A tryptophan, lying beside a lysine between two cysteines, is the landmark of this site on a bacterial glutaredoxin-like protein. Our binder is an antibody Fv. Every structure and outcome here is computed rather than measured.

Target: MKPIALFTLPNCKWCKEVIFYLKSKNLKYNLIDLSKNKQALIDCQKHCSGAPVLLIGNKWICGFDKNKINKELGIK

Starting Fv: VH: EVKLLESGGGLVQPGGSLKLSCAASGFTISNSDMNWVRQAPGKGLEWIGEISHDGKHKNYTPSLKDKFIISRDNAKNTLYLQMIKVRSEDTALYYCVRDSVKDPADVSWGQGTLVTVSA VL: QAVVTQESALTTSPGETVTLTCRSSTGAVTESNFANWVQEKPDHLFTGLIGGASRRAPGVPARFSGSLIGDKAALTITGAQTEDEAIYFCALELLLGVVFGGGTKLTVL

Backbone model:
């Protein structure tokens, strides 16, 4: 299983949706609150402009992009 | 009818403080994320910050952090902006802006209140 | 610091279709940036038009539509009317907060 890091902000509009999706697929993930982790925020800004941000294995995914998430996890 | 009415603007000296209010009617602000936005004379719009519908989360434009404190009183249906140690560049119209939690496309703007900072 | 860029001015005629664009210096505009479009008319009258890139606010005429085109958010006015002469701002939700574009002055002649 590829590791899943999910980067969120407290006021993130899509963050509940992506969490619901991951839980509905019975997927484990590490949740990182960007408001409490300056280095994670800096790292996310190198790859994405908005939240949520996912790192699946070594692939950065910007926003709740189901197609890219499913591709990296081998979900049909 | 959703209405937002800002008040508390006026003349303030540099280094002073001022607290702006935004009275809401036609909806219960406990169902909305609330924002402050300003427009300096002859300039565009600048987002100051937001406060979540339950008041638990606040976020500010980084350069404006520590200059403003956003708060809300859901029982009074009112949003506030505390301005701290104002400077001449803080002269602007200040608007409250509602984002409906039910429909984020449903955005309402107030009429603005003018803050003038002069010696 | 992130910069959101819009055309400074556009001119159209009644009945024409015009498209305003909104670009981010931090990369492509996506659904996660929740592009908002707001109209400013005299005297400082602001009306929300589009939220979430493409959702029309209640009561906004159907001639206004929002979309993502390439790396930009876009506001399209299909069949422009003289009352659409205004300044149009876009706003993007970025990781550090909301950033407004400089606004587009639309002239309808």
């Amino acid at each position: 299983m590829k590791p899943i890091a999910l980067f969120t902000l407290p006021n993130c509009k899509w963050c509940k949706e992506v969490i619901f999706y991951l839980k509905s697929k019975n997927l484990k993930y590490n949740l990182i609150d960007l408001s409490k982790n300056k280095q994670a925020l800096i790292d996310c800004q190198k790859h994405c402009s908005g939240a949520p941000v996912l790192l699946i294995g070594n692939k950065w995914i910007c926003g709740f992009d189901k197609n890219k998430i499913n591709k990296e996890l081998g979900i049909k | 009818e959703v209405k937002l009415l800002e008040s508390g603007g006026g003349l303030v000296q540099p280094g002073g403080s001022l607290k702006l209010s935004c009275a809401a009617s036609g909806f219960t602000i406990s169902n909305s994320d609330m924002n402050w936005v300003r427009q300096a004379p002859g300039k565009g719009l600048e987002w100051i910050g937001e406060i979540s519908h339950d008041g638990k989360h606040k976020n500010y434009t980084p350069s404006l952090k520590d200059k403003f404190i956003i708060s809300r009183d859901n029982a009074k249906n009112t949003l506030y902006l505390q301005m701290i140690k104002v400077r001449s560049e803080d002269t602007a119209l200040y608007y409250c802006v509602r984002d409906s939690v039910k429909d984020p496309a449903d955005v309402s703007w107030g009429q603005g209140t003018l803050v003038t900072v002069s010696a | 610091q992130a910069v959101v860029t819009q055309e400074s001015a556009l001119t159209t005629s009644p009945g024409e279709t015009v498209t305003l664009t909104c670009r981010s210096s931090t990369g492509a505009v996506t659904e996660s940036n929740f592009a908002n479009w707001v109209q400013e008319k005299p005297d400082h009258l602001f009306t929300g038009l589009i939220g979430g890139a493409s959702r029309r606010a209640p009561g906004v005429p159907a001639r206004f539509s929002g979309s993502l085109i390439g790396d930009k958010a876009a506001l399209t006015i299909t069949g422009a009317q003289t009352e659409d002469e205004a300044i149009y701002f876009c706003a993007l939700e970025l990781l550090l907060g909301v950033v407004f574009g400089g606004g587009t002055k639309l002239t309808v002649l």

Numbering runs sequentially along each chain, and heavy and light always denote the binder. At the start, light Leu95 rests against target Leu41, Cys44, Gln45 and Ser49 through Ala51, with a backbone hydrogen bond to Ser49. Light Glu93 forms a salt bridge with target Lys13, light Phe34 lies against Lys13 and Trp14, and heavy Glu50 hydrogen-bonds to target Asn11. Each mutant is built from, and compared with, the best design so far, called the reference.

Q: If we introduce light p.Val98Glu in CDR-L3, should we expect the binder to improve?

A: No, expect no meaningful change. Neither valine nor glutamate makes a lasting contact with the target here, and the reference stays.

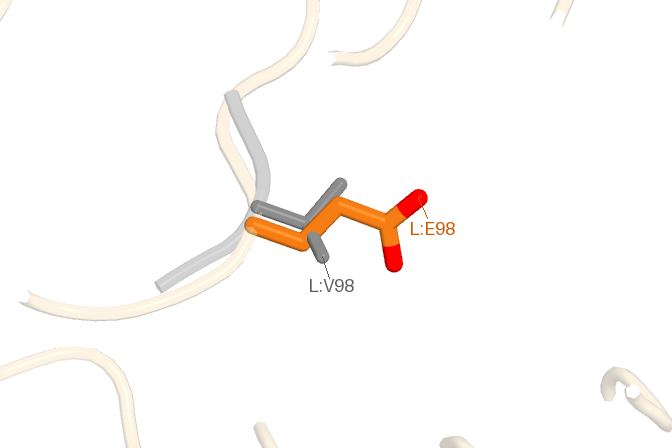
Light p.Val98Glu has its old side chain in gray and its new one in orange, with no target residue (blue in close-ups) near enough to draw. In every panel, a dashed line is a polar contact in that particular model; only those that persist from model to model count as bonds in the text.

Q: What is the net effect of light p.Leu95Lys, in the same loop?

A: A predicted loss in binding. The mutant cannot be placed reliably on the target. Leucine occupies a largely nonpolar patch around target Leu41, where burying a charge is probably costly.

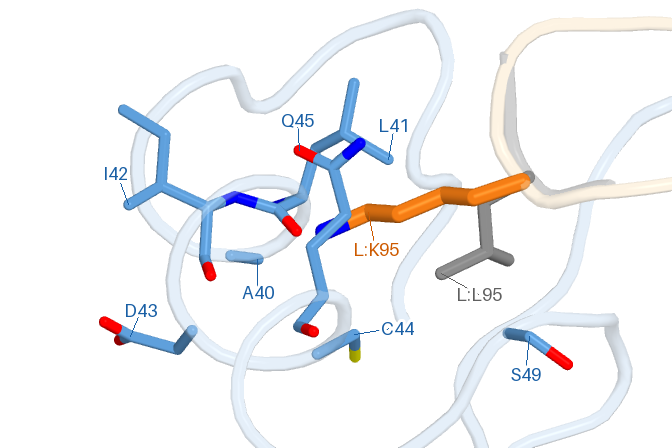
Light p.Leu95Lys is laid onto the reference pose beside target Leu41, Cys44, Gln45 and Ser49.

Q: How would you rate heavy p.Asn59Gln with light p.Glu31Ile, p.Glu93Leu and p.Leu95Thr?

A: Harmful, most likely, and no dependable pose emerges. Heavy Asn59 in CDR-H2 and light Glu31 in CDR-L1 have little contact to lose. Suspicion therefore falls on removing the bridge to target Lys13 and shrinking light Leu95, though neither change is isolated.

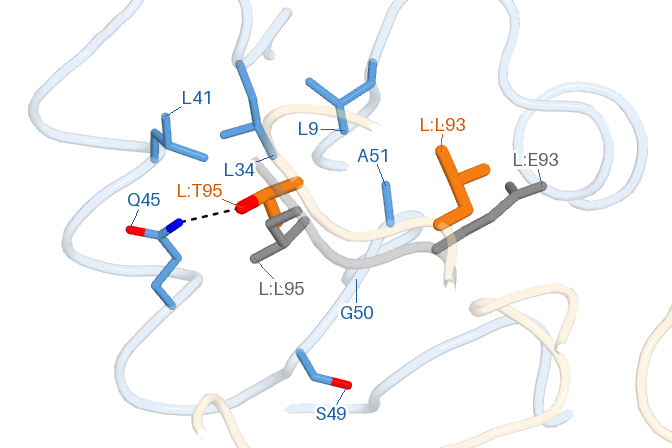
Light p.Leu95Thr and p.Glu93Leu appear with target Leu41, Gln45 and Ser49.

Q: Should we expect improvement from heavy p.Asn59His with light p.Glu31Leu, p.Ser32Thr and p.Leu95Thr?

A: No, expect a decline. The binding geometry is again uncertain. Threonine at light 95 is shorter and more polar than leucine and may cover the patch poorly, but the other substitutions could share the blame.

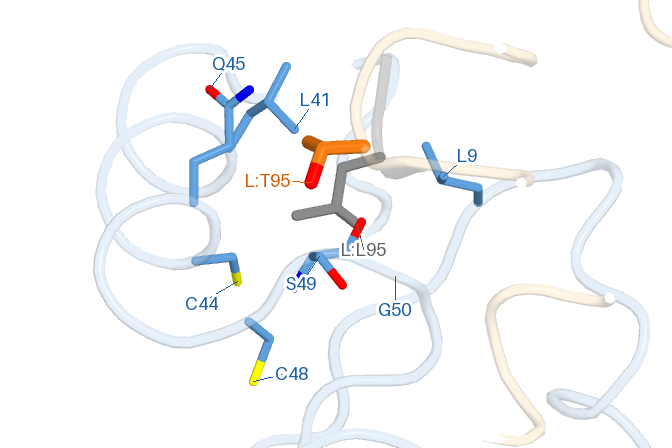
Light p.Leu95Thr is overlaid on the reference pose near target Leu41, Cys44 and Ser49.

Q: What is the net effect of heavy p.Asp99Glu in CDR-H3?

A: A large predicted gain, and this becomes the reference. Aspartate has no stable partner on the target, whereas glutamate forms a salt bridge with Lys13. The charge is unchanged, so the extra methylene presumably supplies the reach. Heavy Pro104 also settles against target Lys13, and light Ser32 against target Gly50.

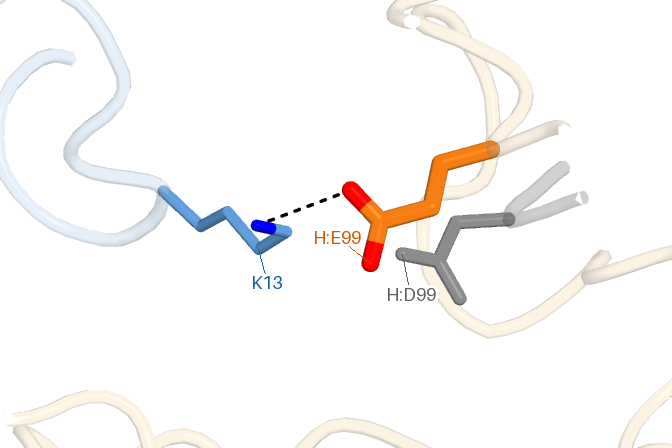
Heavy p.Asp99Glu is shown with target Lys13.

Q: How would you rate heavy p.Glu99Val with light p.Glu31Ile, p.Ser32Asp and p.Glu93Ala?

A: Very harmful, most likely. Both acids that pair with target Lys13 disappear, while the CDR-L1 residues touching target Trp14 and Gly50 change too. Lost charge pairing is a plausible cause, but there is no trustworthy pose to inspect.

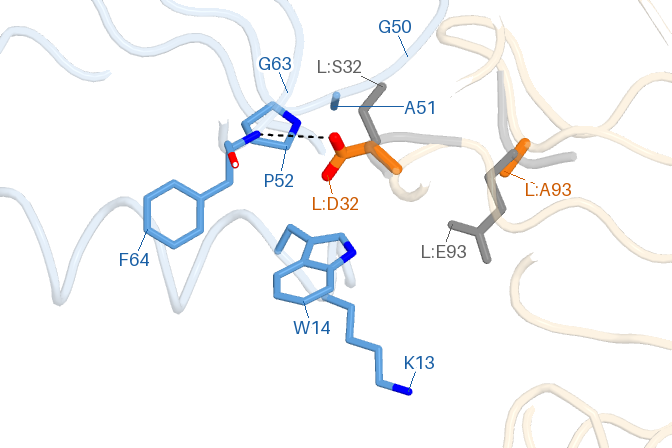
Light p.Ser32Asp and p.Glu93Ala appear with target Lys13, Trp14 and Gly50.

Q: If we introduce light p.Leu95Phe, should we expect improvement?

A: No, expect no meaningful change, so leucine stays. The ring keeps the old contacts and adds target Leu34, Cys48 and Val53. Light Ser32 gains a hydrogen bond to the target Gly50 backbone, while light Leu96 loses target Gln45. A wider footprint alone need not improve the prediction.

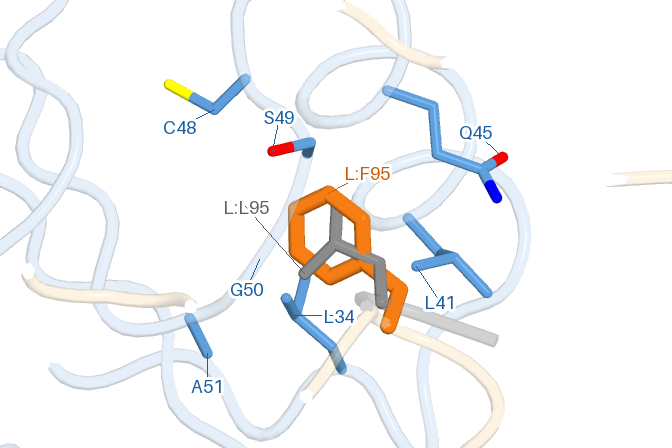
Light p.Leu95Phe is drawn among target Leu34, Leu41, Cys48 and Ser49.

Q: What is the net effect of heavy p.Glu99Asp with light p.Thr26Ile, p.Arg55Lys and p.Leu94Gly?

A: A large predicted loss. The shorter heavy-chain acid gives up its bridge to target Lys13. In CDR-L2, lysine keeps neither arginine's contact with target Trp14 nor its bridge to Glu17. Light Ile26 gains contact with target Cys48 and Ser49, apparently too little to compensate, and light Gly94 only grazes the surface.

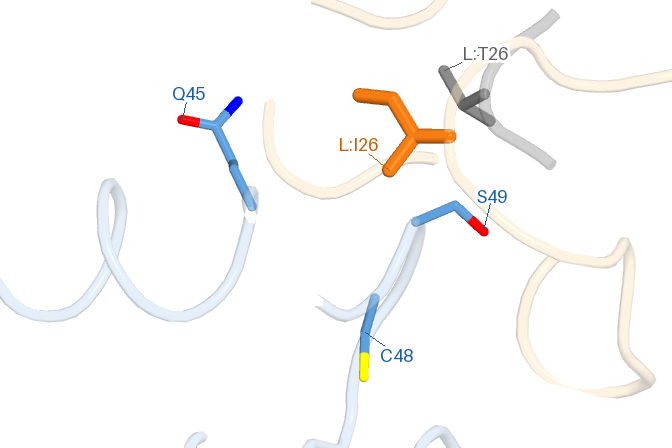
Light p.Thr26Ile is shown beside target Gln45, Cys48 and Ser49.

Q: How would you rate light p.Leu94Phe in CDR-L3?

A: Beneficial, most likely, and it is carried forward. Leucine hardly reaches target Ser49, but phenylalanine rests against it. The broader side chain probably fits more closely against a target loop already held by light Asn33 and Leu95.

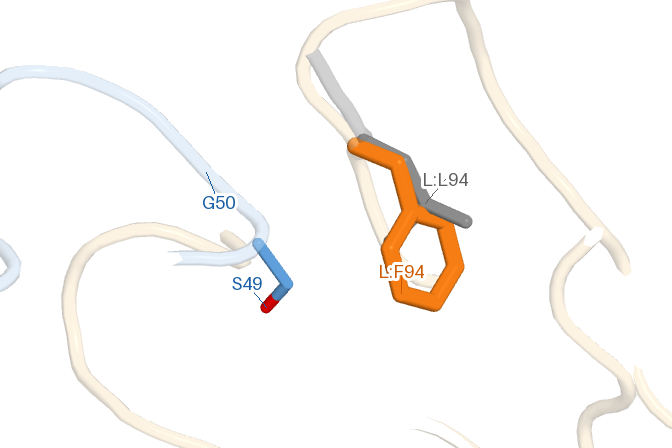
Light p.Leu94Phe appears with target Ser49 and Gly50.

Q: Should we expect improvement from heavy p.Glu50Lys and p.Asn59His with light p.Thr26Ile and p.Ser32Phe?

A: No, expect a steep decline. Heavy Lys50 in CDR-H2 loses the hydrogen bond to target Asn11 and brings positive charge close to target Lys13. Light Phe32 trades target Gly50 and Ala51 for Trp14, Gly63 and Phe64. Repulsion, bulk or both may outweigh the new contacts of heavy His59 with target Leu9 and light Ile26 with target Ser49.

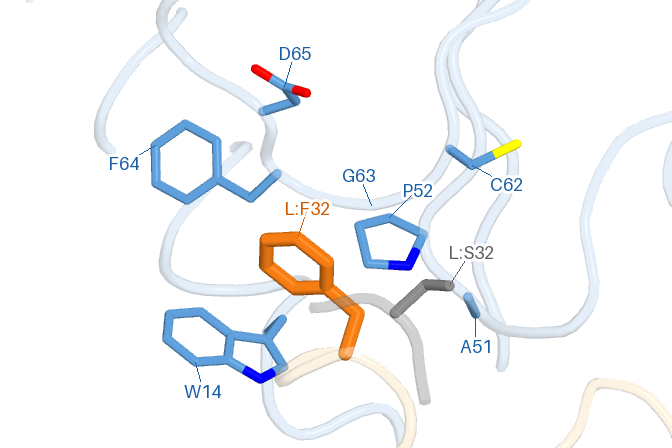
Light p.Ser32Phe is drawn with target Trp14, Gly63 and Phe64.

Q: What is the net effect of heavy p.Glu99Trp with light p.Ser32Tyr, p.Glu93Gln and p.Phe94Thr?

A: A large predicted loss, with no reliable placement on the target. The mutant removes both acidic partners of target Lys13, enlarges the residue beside target Gly50 and takes away the ring against Ser49. Any of these could contribute.

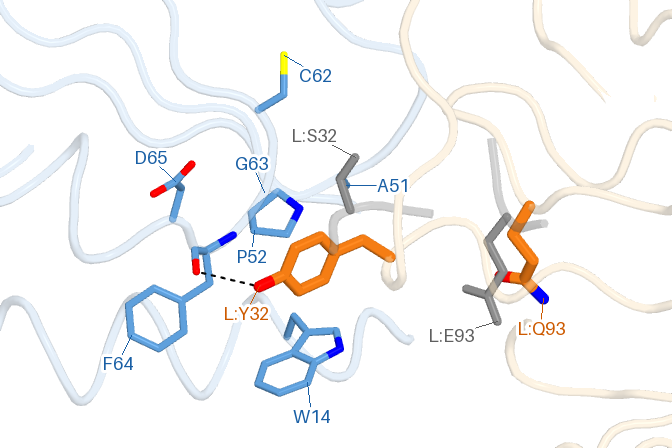
Light p.Ser32Tyr and p.Glu93Gln appear with target Trp14, Pro52 and Phe64.

Q: How would you rate light p.Asn33Lys in CDR-L1?

A: Very harmful, most likely. Asparagine hydrogen-bonds to target Ser49, and a long, charged lysine probably cannot reproduce the geometry of that compact amide. The mutant's own contacts are too uncertain to read.

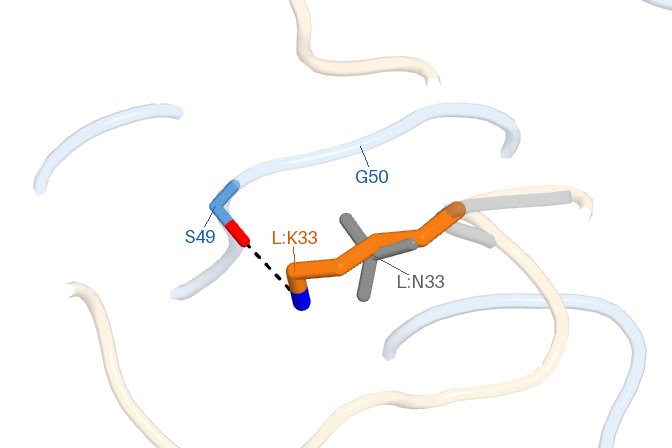
Light p.Asn33Lys is shown near target Ser49 and Gly50.

Q: If we introduce light p.Leu95Phe into the present reference, should we expect improvement?

A: Yes, improvement is expected, and the reference takes it up. The ring adds target Leu34, Cys48 and Val53 as before, but now light Thr30 also meets target Cys62, and light Glu31 meets target Gly63 and Phe64. Only light Phe94 distinguishes this background from the earlier one, so the neighbouring rings may together seat CDR-L1 more closely.

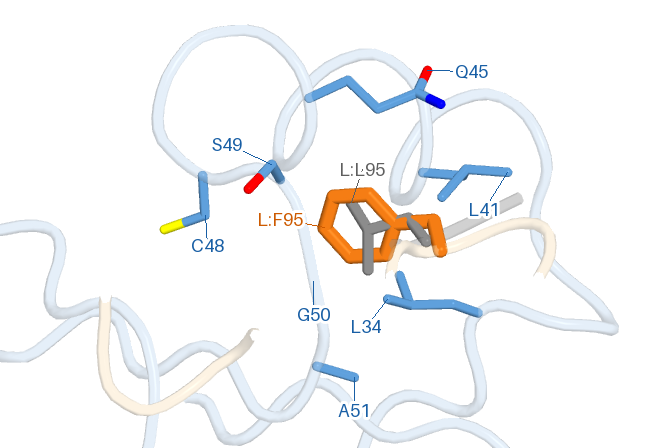
Light p.Leu95Phe appears with target Leu34, Leu41, Gln45 and Cys48.

Q: What is the net effect of heavy p.Asp33Leu and p.His53Asp with light p.Glu93Arg and p.Val98Glu?

A: A predicted gain, and all four substitutions are kept. Light Arg93 still lies against target Lys13, but the salt bridge passes to light Glu98, which found no partner when introduced alone. Heavy Leu33 in CDR-H1 now touches target Asn11, while heavy Asp53 in CDR-H2 makes no persistent contact. Heavy His57 adds a backbone hydrogen bond with target Asn11, and light Phe95 and Leu96 reach target Leu9. The relocated acid may be what makes the charge reversal tolerable, but no single substitution can claim the gain.

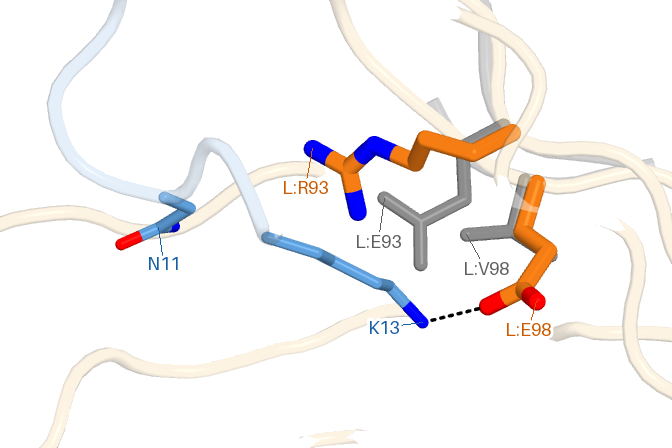
Light p.Glu93Arg and p.Val98Glu are drawn with target Asn11 and Lys13.

Q: How would you rate light p.Thr26Asn, p.Ser32Asp, p.Phe34Trp and p.Phe94Gln together?

A: Very harmful, most likely. Light Asp32 and Trp34 preserve their predecessors' contacts, and the aspartate even adds a hydrogen bond to the target Ser49 backbone. However, light Gln94 only brushes that serine, light Thr30 leaves target Cys62, and light Glu98 loses its bridge to target Lys13. The disturbance seems to spread beyond the substituted positions.

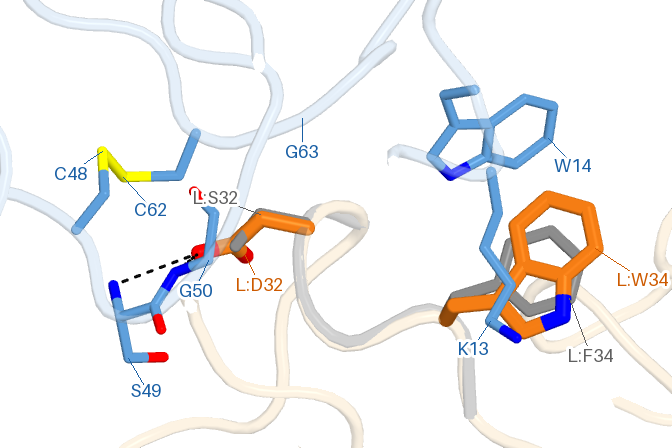
Light p.Ser32Asp and p.Phe34Trp appear with target Lys13, Trp14, Ser49 and Gly50.

Q: Should we expect improvement from light p.Ser32Asn alone?

A: No, expect a steep decline. The hydrogen bond to the target Gly50 backbone survives, yet light Thr30 loses target Cys62, and light Glu31 loses target Gly63 and Phe64. A modestly larger side chain may be enough to lever its CDR-L1 neighbours away.

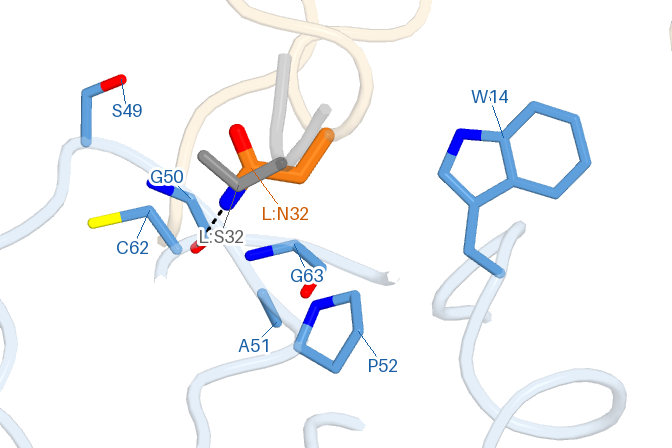
Light p.Ser32Asn is shown among target Gly50, Ala51, Cys62 and Gly63.

Q: What is the net effect of light p.Ser32Gly?

A: No net effect is predicted, and serine stays. Glycine gives up the hydrogen bond to target Gly50 and only skims the nearby surface. Set beside the asparagine result, this suggests that small size matters more here than the bond.

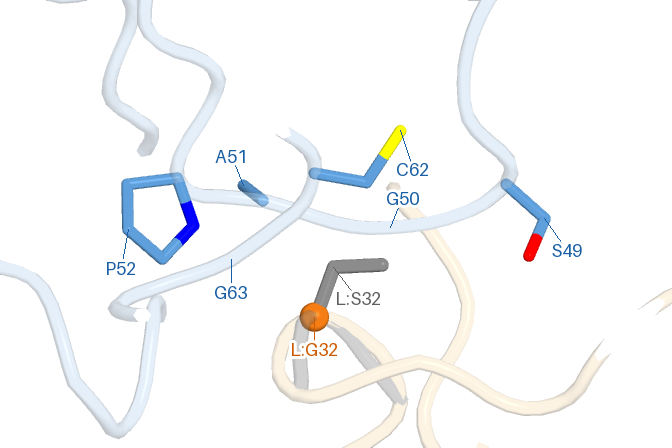
Light p.Ser32Gly is drawn with target Gly50, Ala51, Cys62 and Gly63.

The best design overall carries heavy p.Asp33Leu, p.His53Asp and p.Asp99Glu with light p.Glu93Arg, p.Leu94Phe, p.Leu95Phe and p.Val98Glu. It is predicted to bind far better than the starting Fv, and its interface is modelled with confidence.

Its sequence: VH: EVKLLESGGGLVQPGGSLKLSCAASGFTISNSLMNWVRQAPGKGLEWIGEISDDGKHKNYTPSLKDKFIISRDNAKNTLYLQMIKVRSEDTALYYCVRESVKDPADVSWGQGTLVTVSA VL: QAVVTQESALTTSPGETVTLTCRSSTGAVTESNFANWVQEKPDHLFTGLIGGASRRAPGVPARFSGSLIGDKAALTITGAQTEDEAIYFCALRFFLGEVFGGGTKLTVL

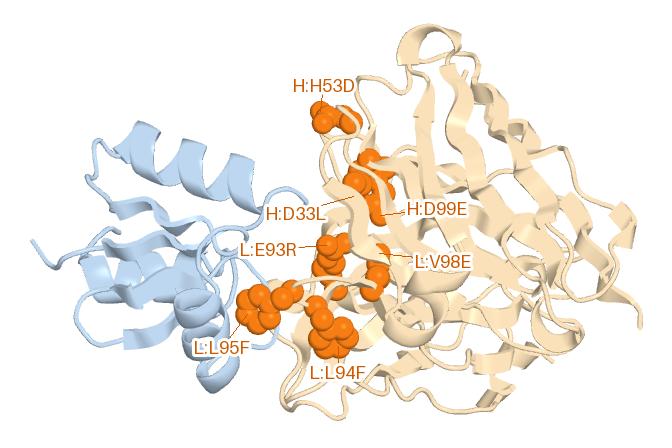
The whole complex shows the target in pale blue and the binder in pale orange, with side chains that differ from the start as orange spheres.

So what does this target want? Around target Lys13, the predictions favor acids placed to reach it: glutamate rather than aspartate at heavy 99, with another at light 98 or, in earlier references, light 93. On the patch around target Leu41 and the adjoining Ser49 loop, they favor phenylalanine at light 94 and a large nonpolar residue at light 95, where phenylalanine surpasses leucine only once the neighbouring ring is present. In CDR-L1, they favor asparagine at light 33 for target Ser49, and serine or glycine at light 32 beside target Gly50.

The predictions also support keeping heavy Glu50 against target Asn11 and light Arg55 against target Trp14 and Glu17, although that evidence comes only from combined substitutions. They argue against lysine at light 33 or 95, side chains larger than serine at light 32, and combinations that strip target Lys13 of its acidic partners.